The target is a protein-tyrosine-phosphatase from Porphyromonas: MWWTRNRTVDIIAAGWLEGMTDIHCHLVPAVDDGSRSLDETRQLIETMHSIGIQRIITTPHIYRRYPHNDSNTLQQEVERLLPDLSDLGVPLTLGAEYMMDEGFEAQLSKPLLTLGSSKFLLVETSFIGAPLDLYRLIQLVISAGAIPMLAHPERYLYMSDGAYSRLRGAGCAFQLNLFSLTGMYGEQVQKRAQQLLERGFYDFVGTDTHRIDFFRKTISSAKTYARYEEPIRALMSNNQTLVATRE

The starting nanobody, numbered sequentially along its chain: QVQLQESGGGLVQAGGSLRLSCTTSGRTFDIYAYSWFRQAPGEEREFVGAINLRFGLTYYADSVKGRFTISRDNAKNTFYLQMNSLKTEDTAVYYCAASQTLLGASRPRYVDYWGQGTQVTVSS

The two are predicted to dock like this:
């Protein structure tokens, strides 16, 4: 019993991603640290499709490091991109990953790039430390008519159990980075992802895919505990609600 | 600890509509989702649709998508299943359910609380 509890499985070979809508990736070429070119974007989508991903919400950074990225500019880039992707047969829509940096509050007064047809707004904070006014910023997202979704909370090693509980209590959804469970970001992040998953703190799941070479390496050795299949499929089922009709 | 009561079942002709209600009571503060399941004779209970209480998100089994809609009236402690364009294969006992977890929203073995069921019969 306990021995089989920790049996590992290759999640790609086991077909866990079959039918997935991916909700966190960086496929708009040359706008952030994701894809560098149309050719790389096409390779990323083909590879994602080959492992079972059927729909994509791409989420480029809106972050002071990328000062040209705002909702209008990114929308124009995607409109130019989509004709060159139509033959791939994988629907792609634009969201964004908003860094809760000094410019974040101003971004909330512009049109918001939510996920799919939903009200969820994907947000992140620095891996070094949260802004002092984190909870005020969460409330501002809600006041703007959106629902905050915190990307990869397992990656913020400075966050306490109390912080996670407070964020969830404030109405913030949590988005697992799937490959945190397979060790992509090291053992500390992996262990935290396992703990948060086992406690039922996650609401959604994404890949956070950036570059093709790293992605191919990531999926070639993607192993985690077999007992996580049911929780992960439940999170993937939640992803489907983001592409449903709004309201 | 949580009580669920279905109503609104009955006989309806194919192509017709019916609205089911589920009234909730008791300690509902830790409920994650309310769901509808159905069971035809000789079959296992199958998922129909759910509403997530944290975020109000709805989702549906493929067999009912576009025809069935879940809604909630918090003032009445009631959630609904609006069934349109009914087919004979929709004939079943319909159960409302509540779960404290994400898994229980769509998977019968993880449901925490069940209603008693209401019969829906769709005639040709």
């Amino acid at each position: 019993m306990w021995w089989t509890r920790n049996r590992t499985v290759d999640i790609i070979a086991a077909g866990w991603l079959e039918g997935m809508t991916d909700i966190h990736c960086h496929l708009v070429p040359a706008v952030d640290d994701g894809s560098r070119s149309l050719d790389e974007t096409r390779q990323l989508i083909e590879t994602m499709h080959s492992i079972g991903i059927q729909r994509i919400i791409t989420t480029p950074h809106i972050y002071r490091r990328y000062p040209h990225n705002d909702s209008n500019t990114l929308q124009q880039e995607v409109e130019r991109l989509l004709p060159d992707l139509s033959d791939l047969g994988v629907p792609l829509t634009l969201g964004a990953e908003y860094m809760m940096d000094e410019g974040f509050e101003a971004q909330l007064s512009k049109p918001l790039l939510t996920l799919g047809s939903s009200k969820f707004l994907l947000v992140e904070t620095s891996f070094i430390g949260a802004p002092l006014d984190l909870y005020r910023l969460i409330q501002l997202v809600i006041s703007a008519g959106a629902i905050p979704m915190l990307a990869h909370p397992e990656r913020y090693l400075y966050m306490s159990d109390g912080a996670y509980s407070r964020l969830r209590g404030a109405g913030c959804a949590f988005q697992l980075n799937l490959f945190s469970l397979t060790g992509m970001y090291g053992e500390q992040v992996q262990k935290r992802a396992q703990q948060l998953l086992e406690r039922g703190f996650y609401d959604f799941v994404g890949t956070d895919t950036h570059r093709i070479d790293f992605f191919r390496k990531t999926i070639s050795s993607a192993k985690t505990y077999a007992r996580y299949e049911e929780p992960i499929r439940a999170l993937m089922s939640n992803n489907q609600t983001l592409v449903a009709t709004r309201e | 600890q949580v009580q669920l009561q279905e109503s609104g079942g009955g006989l309806v002709q194919a192509g017709g509509s019916l609205r089911l209600s589920c009234t909730t009571s008791g300690r509902t503060f830790d409920i994650y989702a309310y769901s509808w399941f159905r069971q035809a004779p000789g079959e296992e209970r199958e998922f129909v649709g759910a509403i997530n209480l944290r975020f109000g998100l709805t989702y549906y089994a493929d067999s009912v998508k576009g025809r069935f809609t879940i809604s909630r009236d918090n003032a009445k402690n009631t959630f609904y299943l609006q069934m349109n364009s009914l087919k004979t294969e929709d004939t079943a006992v319909y159960y409302c359910a509540a779960s404290q977890t994400l898994l229980g929203a769509s998977r019968p073995r993880y449901v925490d609380y069940w209603g008693q069921g209401t019969q829906v019969t769709v005639s040709s």

All structures and binding outcomes here are computed predictions, not measurements.

Round 1 tests p.Arg54Glu + p.Phe55Lys in the binder's CDR2. Arg54 forms a salt bridge with target Asp203 and hydrogen bonds to the backbone of target Arg168 and Cys172, while Phe55 rests against target Phe120, Ile147, Ala173 and Asp203. The pair is predicted to destabilize the complex, so the starting design remains the reference. No reliable pose emerges. Glutamate probably repels Asp203, and lysine suits a largely nonpolar patch poorly.

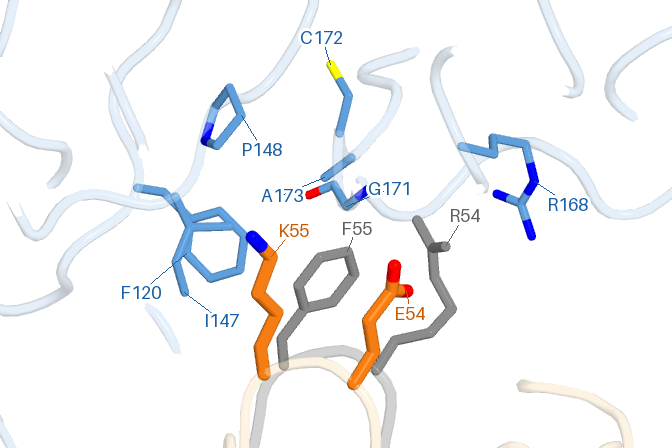
Mutations p.Arg54Glu + p.Phe55Lys are laid onto the reference pose near target Phe120, Arg168 and Cys172, with old side chains gray, new ones orange and target residues blue. Here and below, any dashes link polar atoms that lie close in one sampled model; the text counts only contacts that most of the models share.

Round 2 combines p.Phe55Ile + p.Leu102Tyr. Phe55 covers the patch around target Phe120, and Leu102, in CDR3, touches the helical target residues Ala234 and Leu235. The predicted effect is destabilizing. The variant cannot be placed with confidence, but isoleucine may cover less surface than the ring, and tyrosine may crowd the helix.

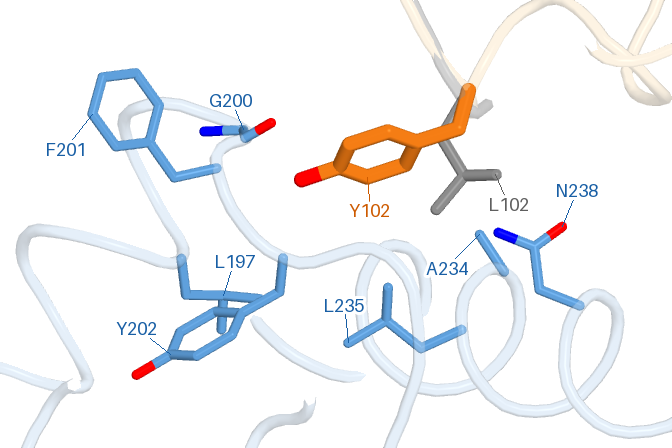
Mutation p.Leu102Tyr is overlaid on the reference pose beside target Ala234, Leu235 and Asn238.

Round 3 brings p.Leu57Phe + p.Leu102Ile. Leu57, in CDR2, contacts target Phe120, Phe204 and Thr241, and Leu102 contacts target Ala234 and Leu235. Together the mutations are predicted to stabilize the complex greatly, and both enter the reference. Phe57 keeps the old partners and adds target Asn238, while Ile102 touches the same two residues as before. A ring among target aromatics and a differently branched chain on the helix could each improve the fit.

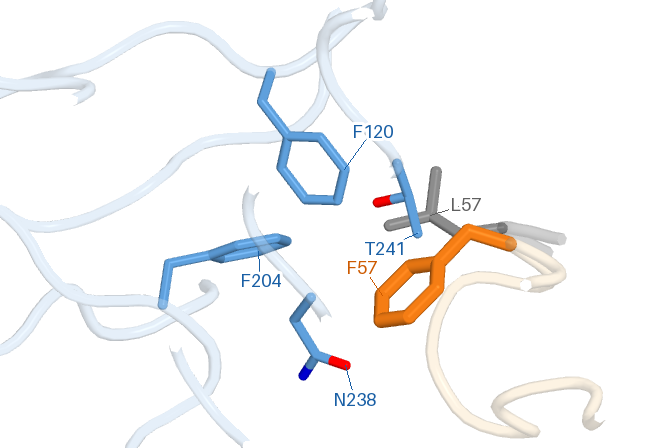
Mutation p.Leu57Phe is shown with target Phe120, Phe204, Asn238 and Thr241.

Round 4 makes p.Tyr110Leu + p.Val111Ile in CDR3. Tyr110 leans on target Glu230 and hydrogen bonds to it, whereas Val111 has no lasting target contact. Strong destabilization is predicted. The binding geometry is uncertain, though leucine's lack of a hydroxyl is a plausible cause.

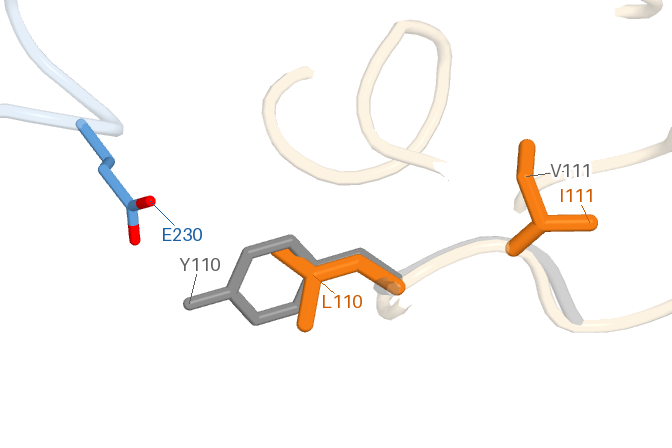
Mutations p.Tyr110Leu + p.Val111Ile are overlaid on the reference pose near target Glu230.

Round 5 tries p.Thr58Val + p.Leu103Asn. Thr58, in CDR2, grazes target Thr241, and Leu103, in CDR3, lies against target Glu230 and Pro231. This pair is predicted to destabilize the complex markedly. Val58 makes no persistent contact, Asn103 only brushes Pro231, and binder Arg109 loses its salt bridge to Glu230. A polar amide probably cannot replace leucine's packing on this helix.

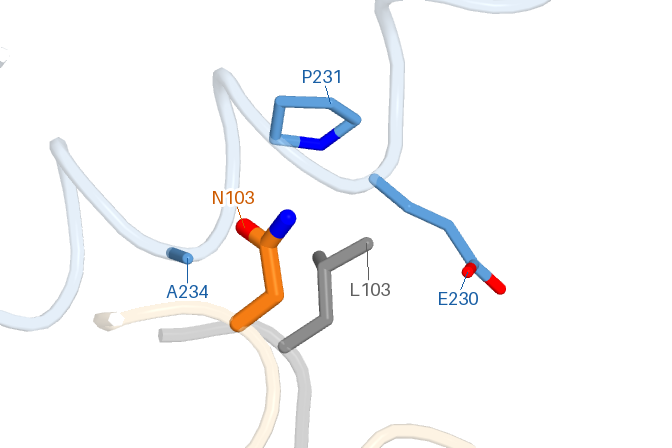
Mutation p.Leu103Asn appears beside target Glu230, Pro231 and Ala234.

Round 6 introduces p.Ile102Glu + p.Arg107Asn in CDR3. Ile102 sits on target Ala234 and Leu235, and Arg107 lies along target Glu230, forming a salt bridge. The prediction is a much less stable complex, with no dependable pose. Pressing a carboxylate against nonpolar side chains is likely costly, though the second mutation may contribute.

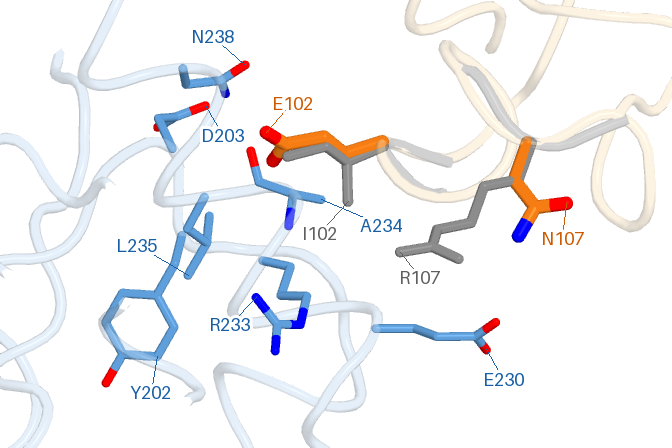
Mutations p.Ile102Glu + p.Arg107Asn are laid onto the reference pose near target Glu230, Ala234 and Leu235.

Round 7 examines p.Phe57Val + p.Tyr59Leu in CDR2. Phe57 touches target Phe120, Phe204, Asn238 and Thr241, and Tyr59 also touches Thr241. The mutations are predicted to destabilize the complex. Val57 keeps only Phe120 and Thr241, while Leu59 reaches target Ser237 as well as Thr241. Target Asn238 gains contact with binder Ile102 but loses a hydrogen bond with binder Tyr32. The smaller side chains probably leave this surface underfilled.

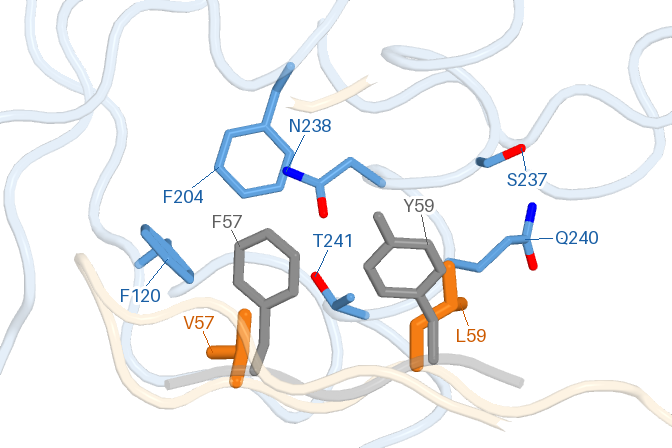
Mutations p.Phe57Val + p.Tyr59Leu are shown with target Phe120, Phe204, Ser237 and Thr241.

Round 8 pairs p.Tyr32Phe + p.Arg109Lys. Tyr32, in CDR1, hydrogen bonds to target Asn238, and Arg109, in CDR3, forms a salt bridge with target Glu230. A large loss of stability is predicted, and the pose is unresolved. Even conservative mutations can remove specific chemistry: phenylalanine lacks the hydroxyl, and lysine may not reproduce arginine's reach.

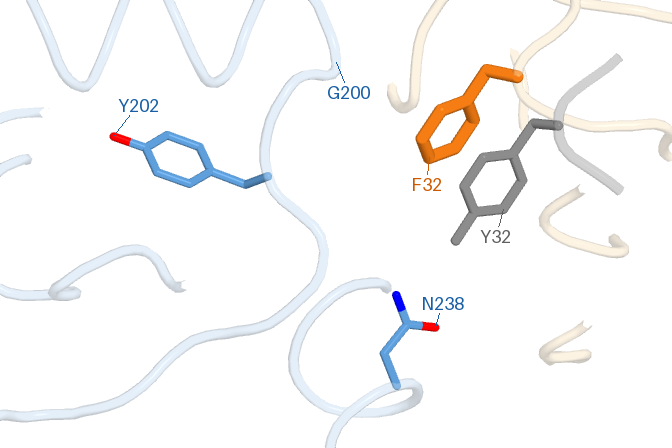
Mutation p.Tyr32Phe appears with target Gly200, Tyr202 and Asn238.

Round 9 applies p.Phe57Leu + p.Arg107Tyr. Phe57 spans target Phe120, Phe204, Asn238 and Thr241, and Arg107 pairs with target Glu230. Predicted stability is essentially unchanged, and the reference stays. Leu57 gives up Asn238, Tyr107 rests on Glu230 without a salt bridge, and binder Tyr59 gains target Ser237. Unless the two mutations offset each other, that bridge is dispensable and the gain in round 3 may owe more to Ile102.

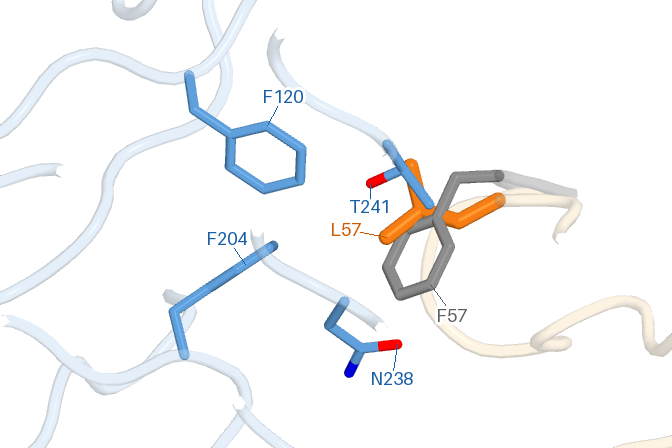
Mutation p.Phe57Leu is drawn among target Phe120, Phe204, Asn238 and Thr241.

Round 10 tests p.Phe57Ile + p.Arg109Met, replacing the ring beside target Phe120 and Phe204 and an arginine paired with target Glu230. The combination is predicted to destabilize the complex severely. No trustworthy pose is available. Methionine cannot form the salt bridge, and isoleucine, branched close to the backbone like valine, may fit position 57 poorly.

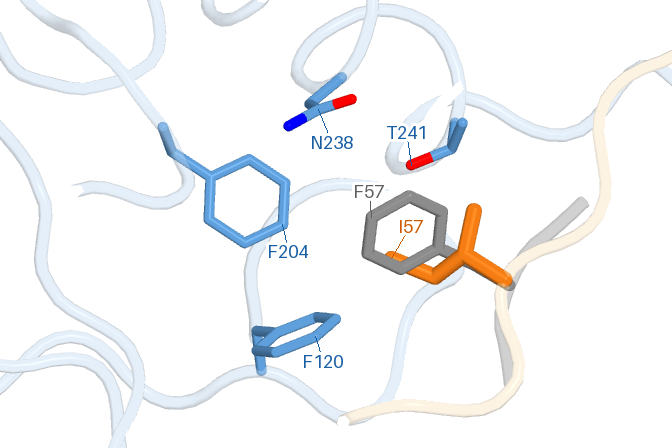
Mutation p.Phe57Ile is shown with target Phe120, Phe204, Asn238 and Thr241.

Round 11 makes p.Phe55Met + p.Arg107Leu. Phe55 contacts target Phe120, Ile147, Ala173 and Asp203, and Arg107 bridges to target Glu230. The complex is predicted to be far less stable, and its geometry is unclear. Since round 9 tolerates losing Arg107, suspicion falls on exchanging a flat, rigid ring for flexible methionine.

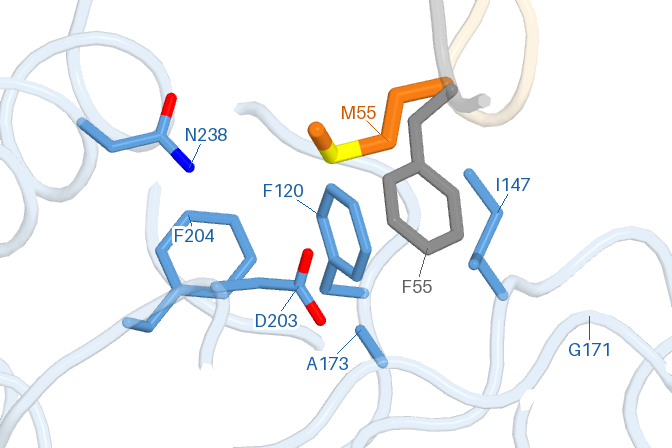
Mutation p.Phe55Met appears among target Phe120, Ile147, Ala173 and Asp203.

Round 12 combines p.Phe57Trp + p.Tyr59Val. Both old rings touch target Thr241, and Phe57 also meets target Phe120, Phe204 and Asn238. The predicted destabilization is large. Trp57 retains all four partners, but Val59 hardly reaches Thr241 and binder Phe55 loses contact with target Asp203. The bulky indole may displace the loop, while valine may be too short.

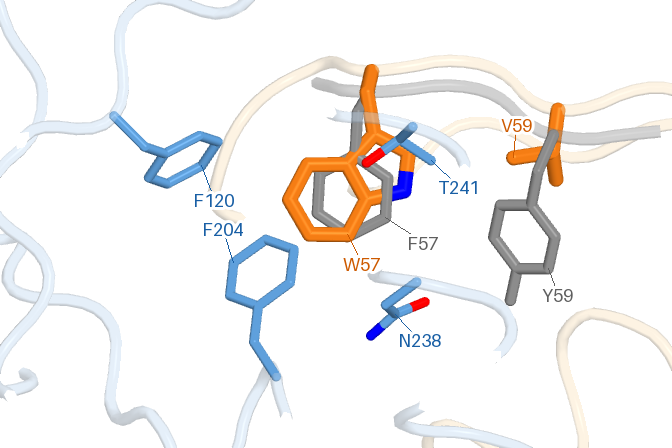
Mutations p.Phe57Trp + p.Tyr59Val are drawn with target Phe120, Phe204, Asn238 and Thr241.

Round 13 tries p.Tyr32Leu + p.Arg107Asn. Tyr32 hydrogen bonds to target Asn238, and Arg107 pairs with target Glu230. These mutations are predicted to destabilize the complex sharply, leaving no settled pose. As in round 8, removing Tyr32 may be responsible, although neither round isolates it.

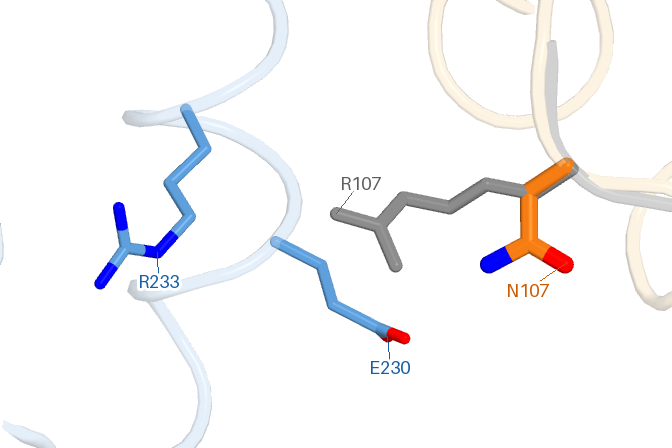
Mutation p.Arg107Asn is overlaid on the reference pose near target Glu230 and Arg233.

Round 14 introduces p.Phe55Arg + p.Tyr59Thr. Phe55 occupies the patch around target Phe120 and Ala173, and Tyr59 leans on target Thr241. Predicted stability falls steeply. New contacts cannot be assigned reliably. Arginine, like lysine, probably suits this mostly nonpolar site badly despite nearby target Asp203, and threonine offers less packing surface than tyrosine.

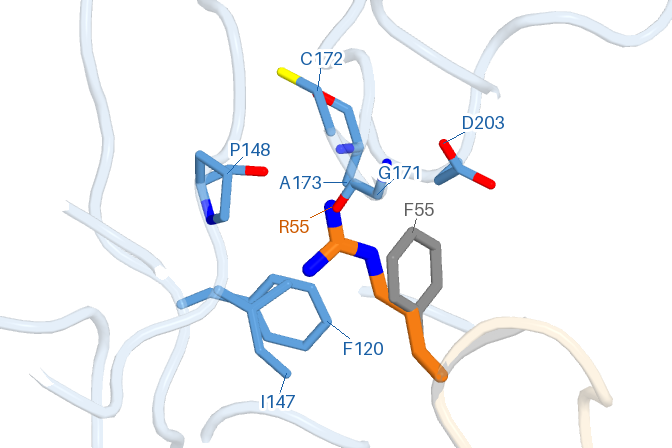
Mutation p.Phe55Arg is laid onto the reference pose among target Phe120, Ile147, Ala173 and Asp203.

Round 15 applies p.Phe57Tyr + p.Arg109Glu. Phe57 nestles against target Phe120 and Phe204, and Arg109 bridges to target Glu230. The pair is predicted to destabilize the complex greatly, with no convincing placement of the binder. Repulsion between Glu109 and the target carboxylate is a likely factor, and the added hydroxyl may be hard to bury.

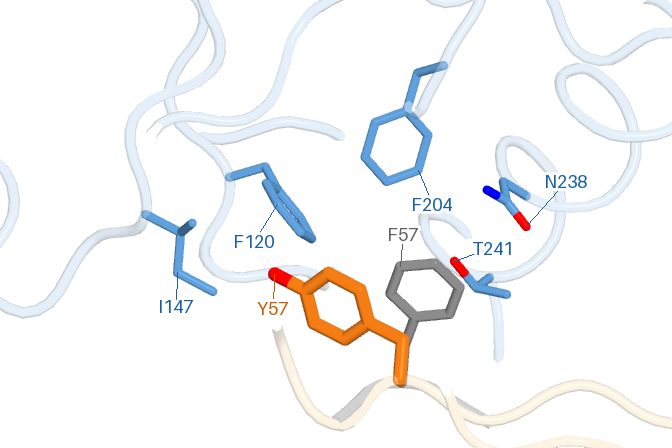
Mutation p.Phe57Tyr is overlaid on the reference pose near target Phe120, Phe204 and Thr241.

Round 16 tests p.Gln100Ser + p.Arg107Asp in CDR3. Gln100 has no consistent target contact, while Arg107 forms its salt bridge with target Glu230. The mutations are predicted to stabilize the complex, and both join the reference. The pose shifts: Ser100 grazes target Arg199, and Asp107 has no regular partner. Binder Tyr59 now hydrogen bonds to Glu230 and touches target Arg233, while binder Tyr32 trades its bond to target Asn238 for contact with target Gly200. Binder Phe55 and Phe57 lose target Ile147 and Phe120, respectively. The charge reversal may push CDR3 away from Glu230 into a better arrangement, but the mutated residues' own contacts do not explain the gain.

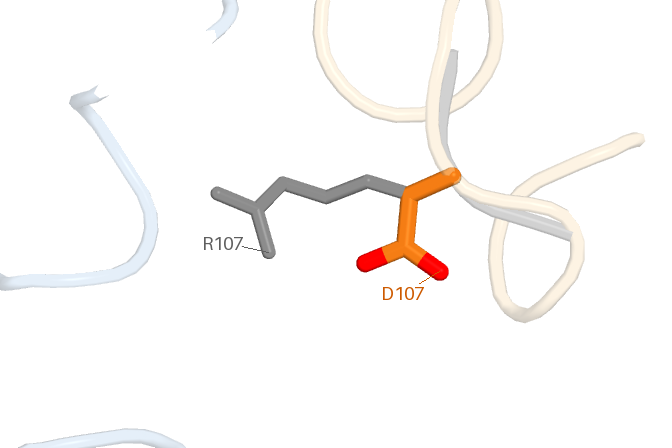
Mutation p.Arg107Asp is shown with the old binder laid onto the new pose and no target residue close enough to draw.

The best design overall carries p.Leu57Phe + p.Gln100Ser + p.Leu102Ile + p.Arg107Asp and is predicted to form a far more stable complex than the starting nanobody: QVQLQESGGGLVQAGGSLRLSCTTSGRTFDIYAYSWFRQAPGEEREFVGAINLRFGFTYYADSVKGRFTISRDNAKNTFYLQMNSLKTEDTAVYYCAASSTILGASDPRYVDYWGQGTQVTVSS

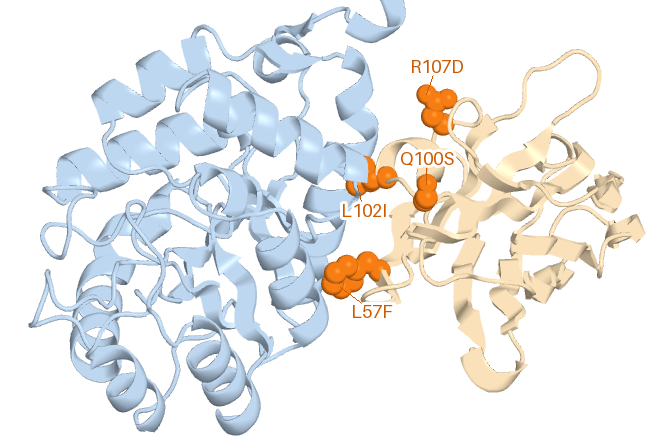
The whole final complex has the target in pale blue, the binder in pale orange and the side chains that differ from the start as orange spheres.

Because every round changes two residues, preferences at single positions are inferences. In the binder's CDR2, the predictions favor Arg54, which pairs with target Asp203 and bonds to the target backbone, and Phe55, which covers target Phe120 and Ala173. They favor phenylalanine, or possibly leucine, at position 57 against target Phe204 and Thr241. Tyrosine at 59 supplies both a hydrogen bond to target Glu230 and packing along target Arg233, Ala234 and Ser237.

In CDR3, the predictions favor aliphatic side chains at 102 and 103. In the final pose, Ile102 meets target Leu197, Pro231 and Leu235, Leu103 meets target Glu198 and Tyr228, and binder Thr101 also touches Glu198. Binder Tyr32, Arg109 and Tyr110 appear worth keeping, although the last two are outside the final interface. Position 107 needs no positive charge, and aspartate there is favored together with Ser100. The predictions disfavor variants that put charge at 55 or 102, glutamate at 54 or 109, or a polar amide at 103, as well as those that remove the ring at 55 or 59.